# Side-chain replacements in a minibinder against bacterial protein Rep

Target, bacterial protein Rep: MVVDYPSSRWLFLTLTVRNCEIGELGTVLTAMNAAFKRMEKRKELSPVQGWIRATEVTRGKDGSAHPHFHCLLMVQPSWFKGKNYVKHERWVELWRDCLRVNYEPNIDIR

Starting binder: GIFVDVPFPMTPKELIKRLKKAQKLLNKLPDYSKELKLAVKVTIEQLEKLLEEYGEKPEVRMTMRIDLDNPGKVKIFSIQ

The two are predicted to dock like this:
């Protein structure tokens, strides 16, 4: 039996927020999750077919927390063509807007 | 924690195949996210269990949570 599924490509995306006090971490993680849900619904992400997200929290030298979402995104190949492509600068804008913050958060894409 | 949303319109067998390719790509990245690497591994393992228990289904939609301190304990919220 031959099964013909459309091709896909992978993106590795890291989403951060600025360091927070350890006592604020729960609230910050909740806000990040809400922001991710908002971003997931954006038109620019419509070619995303599914994702896996892992949370990492690192510590600054001052004892602060630095939360990360590490994401594996499965995307339609059309993502890379024309107006559908999302450049690093646009990812920063999307994440900032979804977080509803007034600073520019760090993003890594591979 | 690890949070996984798998709304892929494909069988567990096809999804496992694609995730194993993603895993190979992750393994080639120097010192990239141990948390994401674990997430992919556990997701593949859960899909293999589904395939053994229920056989192939036309579509798989799965939402689960993986505890980094107890990765053998997977909390599954939905399977289609």
């Amino acid at each position: 039996m031959v099964v013909d599924y459309p091709s896909s490509r992978w993106l590795f995306l890291t989403l951060t927020v600025r360091n927070c006090e350890i006592g604020e971490l729960g609230t910050v993680l909740t806000a990040m999750n809400a922001a991710f849900k908002r971003m997931e619904k954006r038109k620019e992400l419509s070619p995303v077919q599914g994702w896996i997200r892992a949370t990492e929290v690192t510590r600054g030298k001052d004892g602060s927390a630095h939360p990360h979402f590490h994401c594996l995104l499965m995307v339609q190949p059309s993502w890379f063509k024309g107006k559908n492509y999302v450049k690093h600068e646009r990812w920063v804008e999307l994440w900032r807007d979804c977080l509803r913050v007034n600073y520019e958060p760090n993003i890594d894409i591979r | 924690g690890i949070f996984v949303d798998v709304p892929f319109p494909m069988t567990p067998k096809e999804l496992i195949k694609r995730l194993k390719k993603a895993q190979k790509l992750l393994n080639k990245l120097p010192d990239y996210s141990k948390e994401l690497k674990l997430a992919v591994k556990v997701t593949i393992e859960q899909l293999e269990k589904l395939l053994e228990e229920y056989g192939e289904k036309p579509e798989v939609r799965m939402t689960m949570r993986i505890d980094l301190d107890n990765p053998g304990k997977v909390k599954i919220f939905s399977i289609q």

Every structure and every effect on binding described here comes from computation, not from experiment.

## Trial 1: Phe8His/Arg18Lys/Glu35Asp

With Phe8His/Arg18Lys/Glu35Asp, the binder was predicted to bind far worse than the starting design. Originally, binder Phe8 rested against target Gln49, Arg18 hydrogen-bonded to target Ser8 and the Pro6 backbone, and Glu35 lay beside target Glu56. The variant could not be placed reliably, so its contacts offered no explanation.

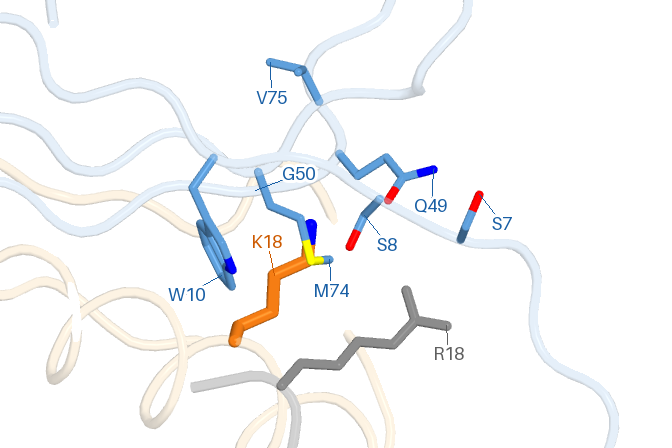
Arg18Lys overlaid on the earlier pose, with the old side chain gray, the new one orange, and target residues including Ser8, Trp10 and Met74 blue. In every panel, a dashed line is a polar contact in that particular model; the text goes by what most predictions agree on, which may be fewer bonds.

## Trial 2: Ala22Trp/Leu36Trp/Thr43Ile

These helix replacements greatly reduced predicted binding. Binder Ala22 had touched target Trp10 and Leu72, Leu36 had nestled among target Ile52, His70, Cys71 and Leu72, and Thr43 had met target Ile52. No dependable model of the complex emerged, but two tryptophans may have been too bulky for this surface.

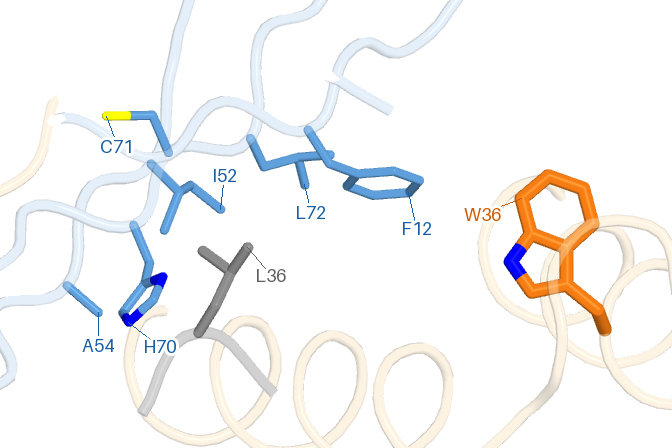
Leu36Trp overlaid on the earlier pose, near target Ile52, His70, Cys71 and Leu72.

## Trial 3: Ile2Val/Phe8Tyr/Tyr32Arg

Predicted binding was essentially unchanged by Ile2Val/Phe8Tyr/Tyr32Arg. In a binder loop, Arg32 gave up tyrosine's contact with target Phe12 and hydrogen bond to Thr14. It gained a salt bridge to target Asp108 but sat near the positive Arg110, so gains and losses may have cancelled. Binder Val2 reached target Ala54, and Tyr8 stayed against target Gln49.

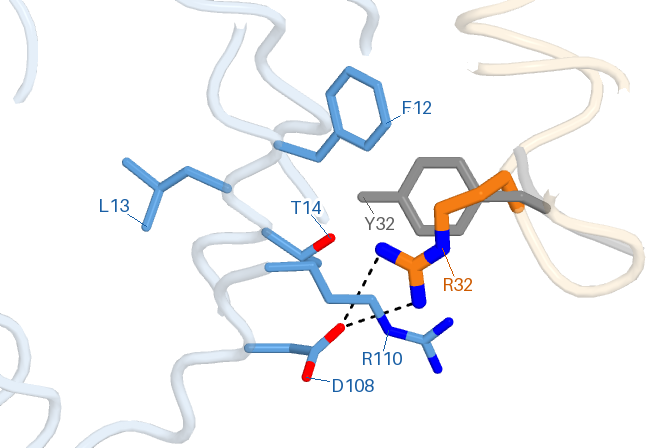
Tyr32Arg with target Phe12, Thr14, Asp108 and Arg110.

## Trial 4: Phe3Glu/Thr11Ser/Thr43Val

The predicted effect of these replacements was about neutral. Binder Glu3 lost phenylalanine's packing against target Trp51 and Arg53, and the binder's first strand lost backbone hydrogen bonds to the target. New contacts from binder Pro7 and Phe8 to target Trp51 perhaps compensated. Binder Val43 still met target Ile52, while Ser11 remained peripheral.

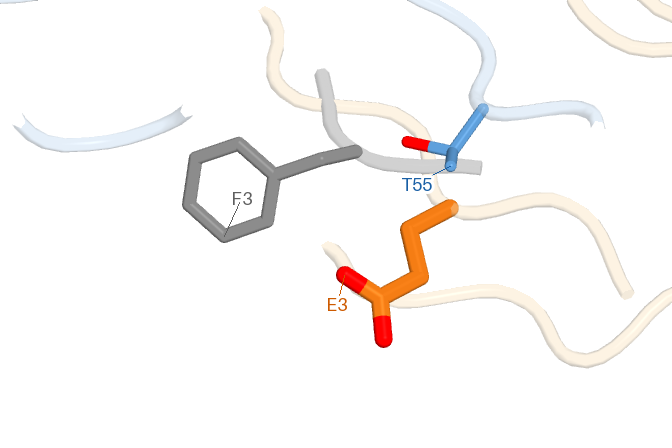
Phe3Glu beside target Thr55, with the old binder overlaid on the new pose.

## Trial 5: Asp5Glu/Arg18Glu/Glu35Asp

This variant was predicted to bind worse, leaving the starting binder as the best design so far. Binder Glu18 exchanged arginine's hydrogen bonds to target Pro6 and Ser8 for contacts with Trp10 and Met74. Binder Glu5 added a hydrogen bond to target Trp51 but still faced the negative Glu40. The shorter binder Asp35 withdrew from target Glu56, and that lost packing may have contributed.

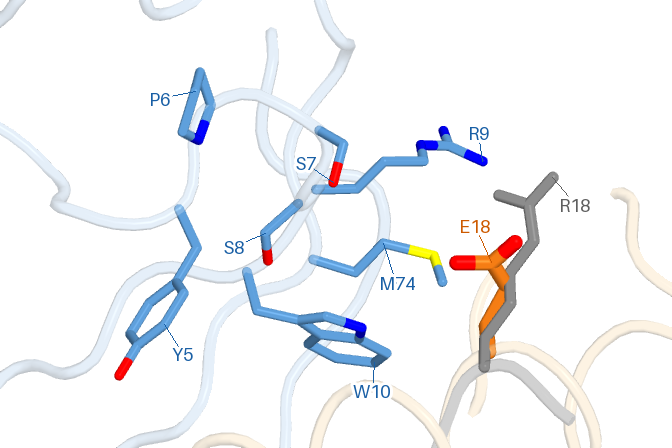
Arg18Glu with target Pro6, Ser8, Trp10 and Met74.

## Trial 6: Pro7Lys/Leu25Glu/Tyr54Asn

Pro7Lys/Leu25Glu/Tyr54Asn greatly improved predicted binding and was carried forward as the best design so far. Binder Pro7 had leaned on target Gly50. Lys7 instead formed a salt bridge with target Glu40 and paired its backbone with target Trp51. Unlike proline, lysine has a backbone NH to offer a neighbouring strand.

The strand pairing also slid by two residues: binder Phe3 now paired with target Thr55, and binder Asp5 left the like-charged target Glu40 for backbone pairing and a salt bridge with Arg53. Binder Glu25 largely lost contact with target Phe12, and Asn54 lay off the interface. Lys7 was therefore the likeliest cause, although it was not tested alone.

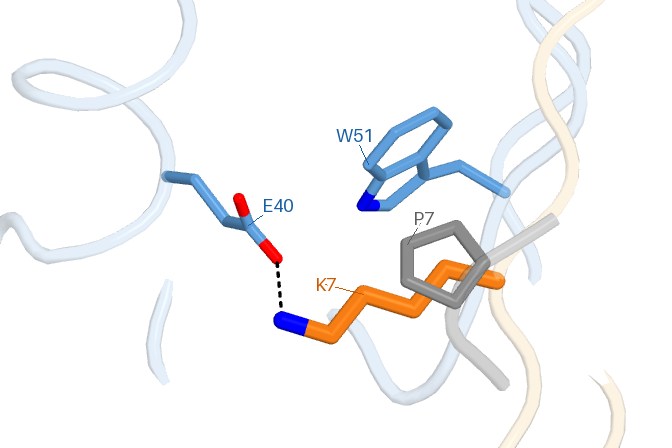
Pro7Lys with target Glu40 and Trp51, the old binder overlaid on the new pose.

## Trial 7: Lys7Arg/Phe8Val/Tyr32His

Against the new best design so far, the predicted effect was negative. Binder Arg7 kept the backbone pairing but lost the salt bridge to target Glu40. Binder Phe8 had come to cover target Gly50, Trp51, Ile52 and Met74, whereas the smaller valine reached only Gly50. Binder His32 lost tyrosine's hold on target Phe12, Thr14 and Arg110. Any of these losses could have mattered.

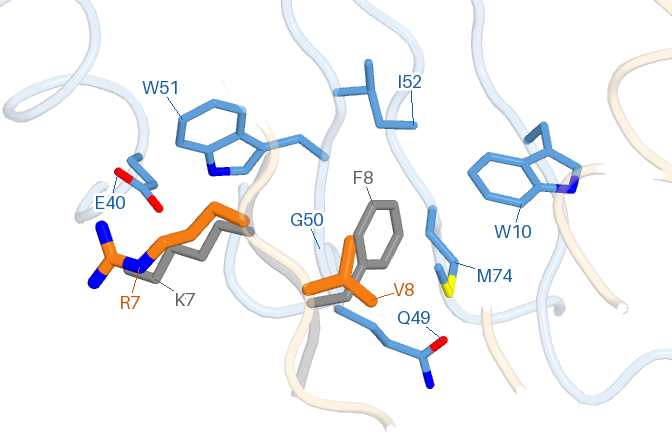
Lys7Arg/Phe8Val with target Glu40, Gly50, Trp51, Ile52 and Met74.

## Trial 8: Asp5Glu/Arg18Glu/Glu35Ala

Asp5Glu/Arg18Glu/Glu35Ala left predicted binding about level. Binder Glu5 preserved the salt bridge to target Arg53, and Ala35 touched target Glu56 without opposing its charge. Binder Glu18 traded target Ser8 and Trp10 for Met74, suggesting that arginine was dispensable in this combination.

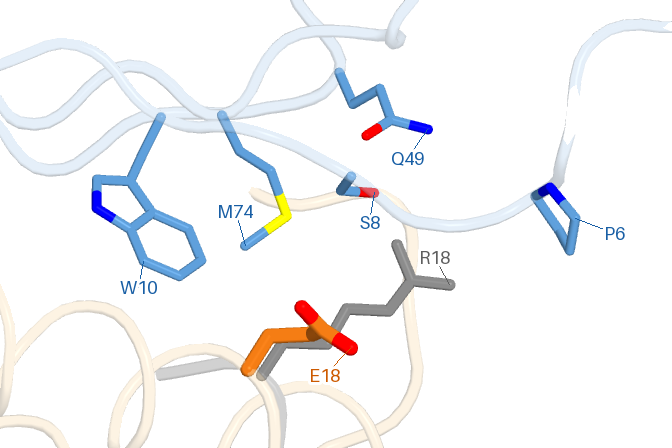
Arg18Glu with target Ser8, Trp10, Gln49 and Met74.

## Trial 9: Phe8Asp/Met10Arg/Glu35Lys

Predicted binding was reduced with these replacements. Binder Asp8 retained only target Gly50 from phenylalanine's patch, and Arg10 left target Met74 to hydrogen-bond with Gln49. Putting charges in place of nonpolar packing probably outweighed the new salt bridge from binder Lys35 to target Glu56.

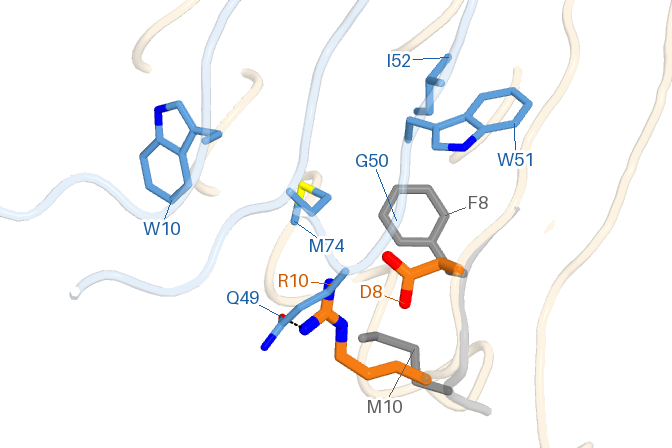
Phe8Asp/Met10Arg with target Gln49, Gly50, Trp51, Ile52 and Met74.

## Trial 10: Phe3Lys/Asp5Gln/Val6Ser

Phe3Lys/Asp5Gln/Val6Ser had a strongly negative predicted effect. The binder shifted, and its strand returned to the starting pairing, losing the salt bridges to target Glu40 and Arg53. Binder Lys3 sat near the positive target Arg53, while Ser6 lost valine's contact with target Ile52. The binder's acid at position 5 and nonpolar residue at 6 may have helped hold the strand in register.

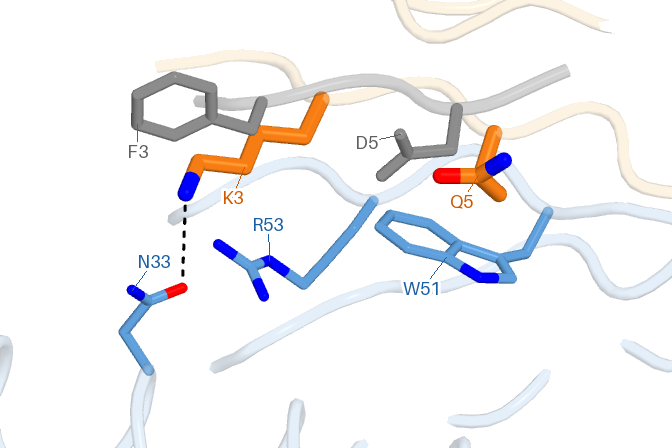
Phe3Lys/Asp5Gln with target Asn33, Trp51 and Arg53, the old binder overlaid on the new pose.

## Trial 11: Val4Asp/Phe8His/Tyr32Asn

This combination was predicted to bind far worse. Binder Val4 had only grazed the target, but Phe8 had covered the patch around target Ile52, and Tyr32 had engaged target Phe12, Thr14 and Arg110. Disturbing both aromatic anchors was a plausible cause, though the variant's placement was too uncertain to tell.

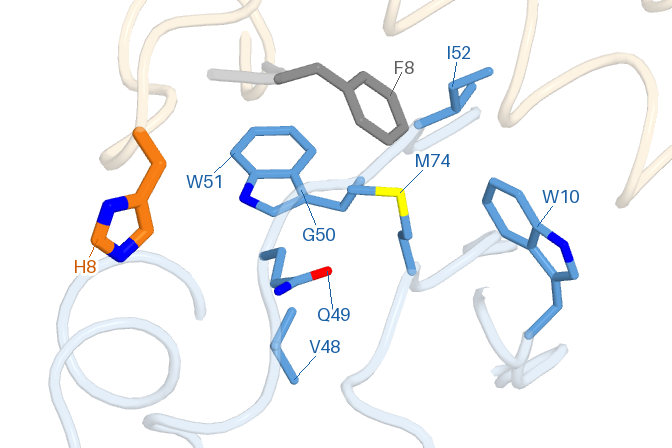
Phe8His overlaid on the earlier pose, near target Gly50, Trp51, Ile52 and Met74.

## Trial 12: Phe8Trp/Met10Ile/Glu25Gln

Predicted binding fell sharply with Phe8Trp/Met10Ile/Glu25Gln. Binder Trp8 lay against target Gln49 and Gln76, outside phenylalanine's patch, and Ile10 lost target Met74, although Gln25 met target Phe12. The binder moved back to its starting strand pairing, breaking the salt bridge to target Arg53. Tryptophan may have been too large for the site.

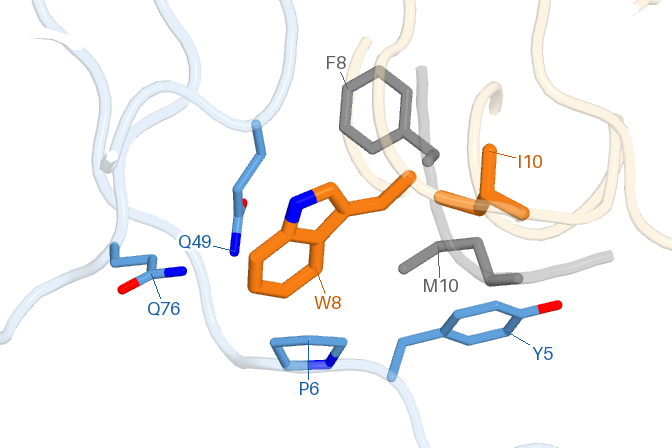
Phe8Trp/Met10Ile with target Tyr5, Pro6, Gln49 and Gln76, the old binder overlaid on the new pose.

## Trial 13: Ile2Arg/Leu26Tyr/Tyr32Met

The resulting design was predicted to bind worse. Binder Met32 touched target Phe12 and Leu72 but lacked tyrosine's hydrogen bonds and its contact with target Arg110. Binder Tyr26 added target Trp10, apparently without making up the difference. Binder Arg2 stayed at the margin, while binder Arg65 came near the like-charged target Arg53.

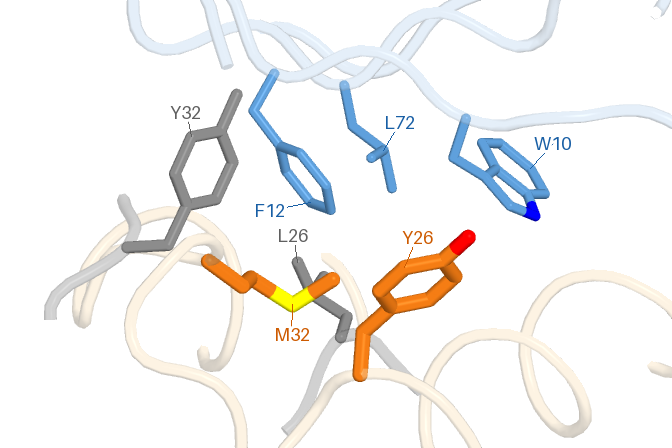
Leu26Tyr/Tyr32Met with target Trp10, Phe12 and Leu72, the old binder overlaid on the new pose.

## Trial 14: Pro9Glu/Lys17Val/Ala39Tyr

The predicted effect of Pro9Glu/Lys17Val/Ala39Tyr was negative. Binder Tyr39 reached target Ala54 and hydrogen-bonded to Glu56, and Val17 met target Tyr5. However, binder Glu9 loosened from target Gln49, and binder Tyr32 and Ser33 lost hydrogen bonds to target Thr14 and His70. The added bulk at binder position 39 may have disturbed that loop.

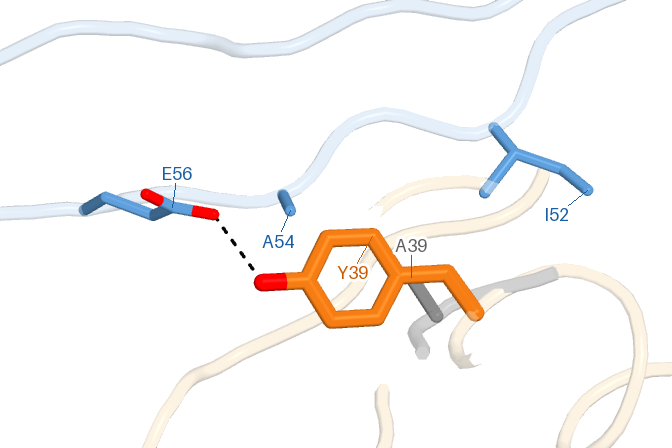
Ala39Tyr with target Ile52, Ala54 and Glu56.

## Trial 15: Asp5Glu/Pro9Ala/Glu35Lys

These replacements made little difference to predicted binding. Binder Glu5 again preserved aspartate's interactions, while Ala9 only brushed target Gln49. Binder Lys35 turned a like-charge pairing with target Glu56 into a salt bridge, with no evident net benefit.

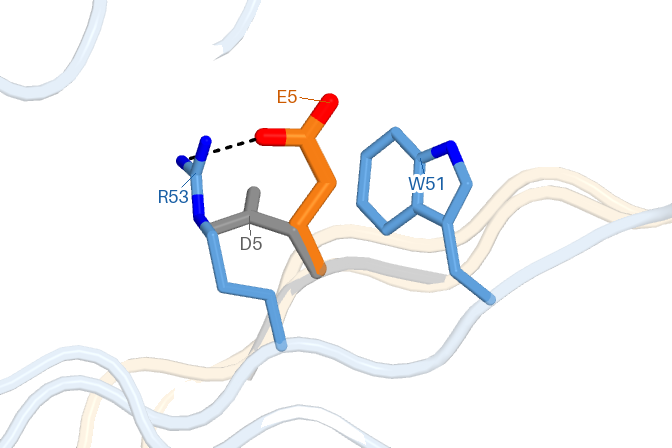
Asp5Glu with target Trp51 and Arg53.

## Trial 16: Phe3Asn/Pro9Lys/Thr63Lys

With Phe3Asn/Pro9Lys/Thr63Lys, the binder was predicted to bind better, and the replacements were kept. Where binder Pro9 had simply touched target Gln49, Lys9 formed a backbone hydrogen bond with it. Binder Asn3 retained the pairing with target Thr55, Lys63 made no lasting contact, and binder Arg18 moved from target Trp10 to Gln49 and Met74. Extended strand pairing may explain the gain, but removing proline did not guarantee it: neither Glu9 nor Ala9 had formed that bond.

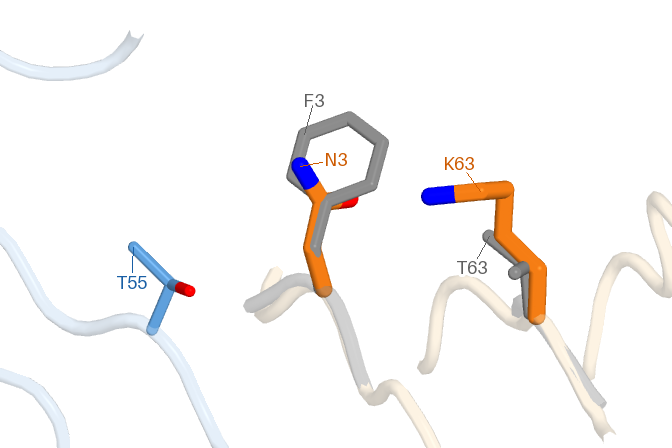
Phe3Asn/Thr63Lys with target Thr55.

## The final design and what the target wants

The best design overall combined Pro7Lys/Leu25Glu/Tyr54Asn with Phe3Asn/Pro9Lys/Thr63Lys. It was predicted to bind far better than the start, with a confidently modelled interface.

Final binder: GINVDVKFKMTPKELIKRLKKAQKELNKLPDYSKELKLAVKVTIEQLEKLLEENGEKPEVRMKMRIDLDNPGKVKIFSIQ

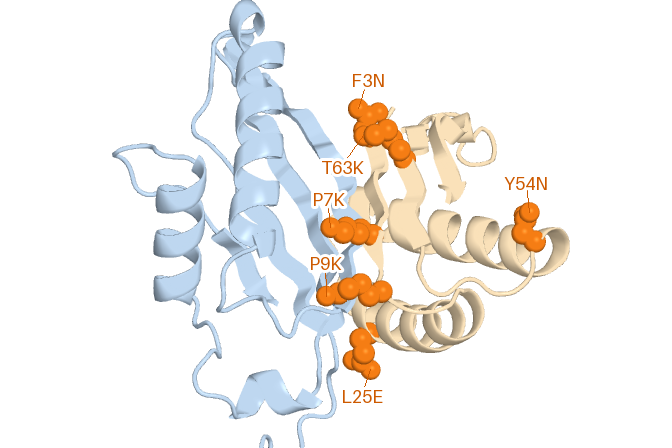
The final complex, with the target pale blue, the binder pale orange and side chains that differ from the start as orange spheres.

The predictions favored a binder strand whose positions 3, 5, 7 and 9 paired with the backbone of target Thr55, Arg53, Trp51 and Gln49. Along it, they preferred Asp or Glu at 5 for target Arg53, valine at 6 for target Ile52, lysine at 7 for target Glu40, and phenylalanine at 8 for the patch around target Trp51, Ile52 and Met74.

Beyond the strand, they favored binder Met10 against target Met74, Tyr32 for both packing and hydrogen bonding around target Phe12 and Thr14, and Leu36 against target His70 to Leu72. Binder positions 18 and 35 appeared more tolerant once the strand had shifted.

Because replacements always came in groups, the cautions remain inferences. The predictions argued against proline at binder position 7, losing the acid at 5, small, charged or oversized side chains at 8, giving up Tyr32 without compensating contacts, and large aromatics at 22, 36 or 39.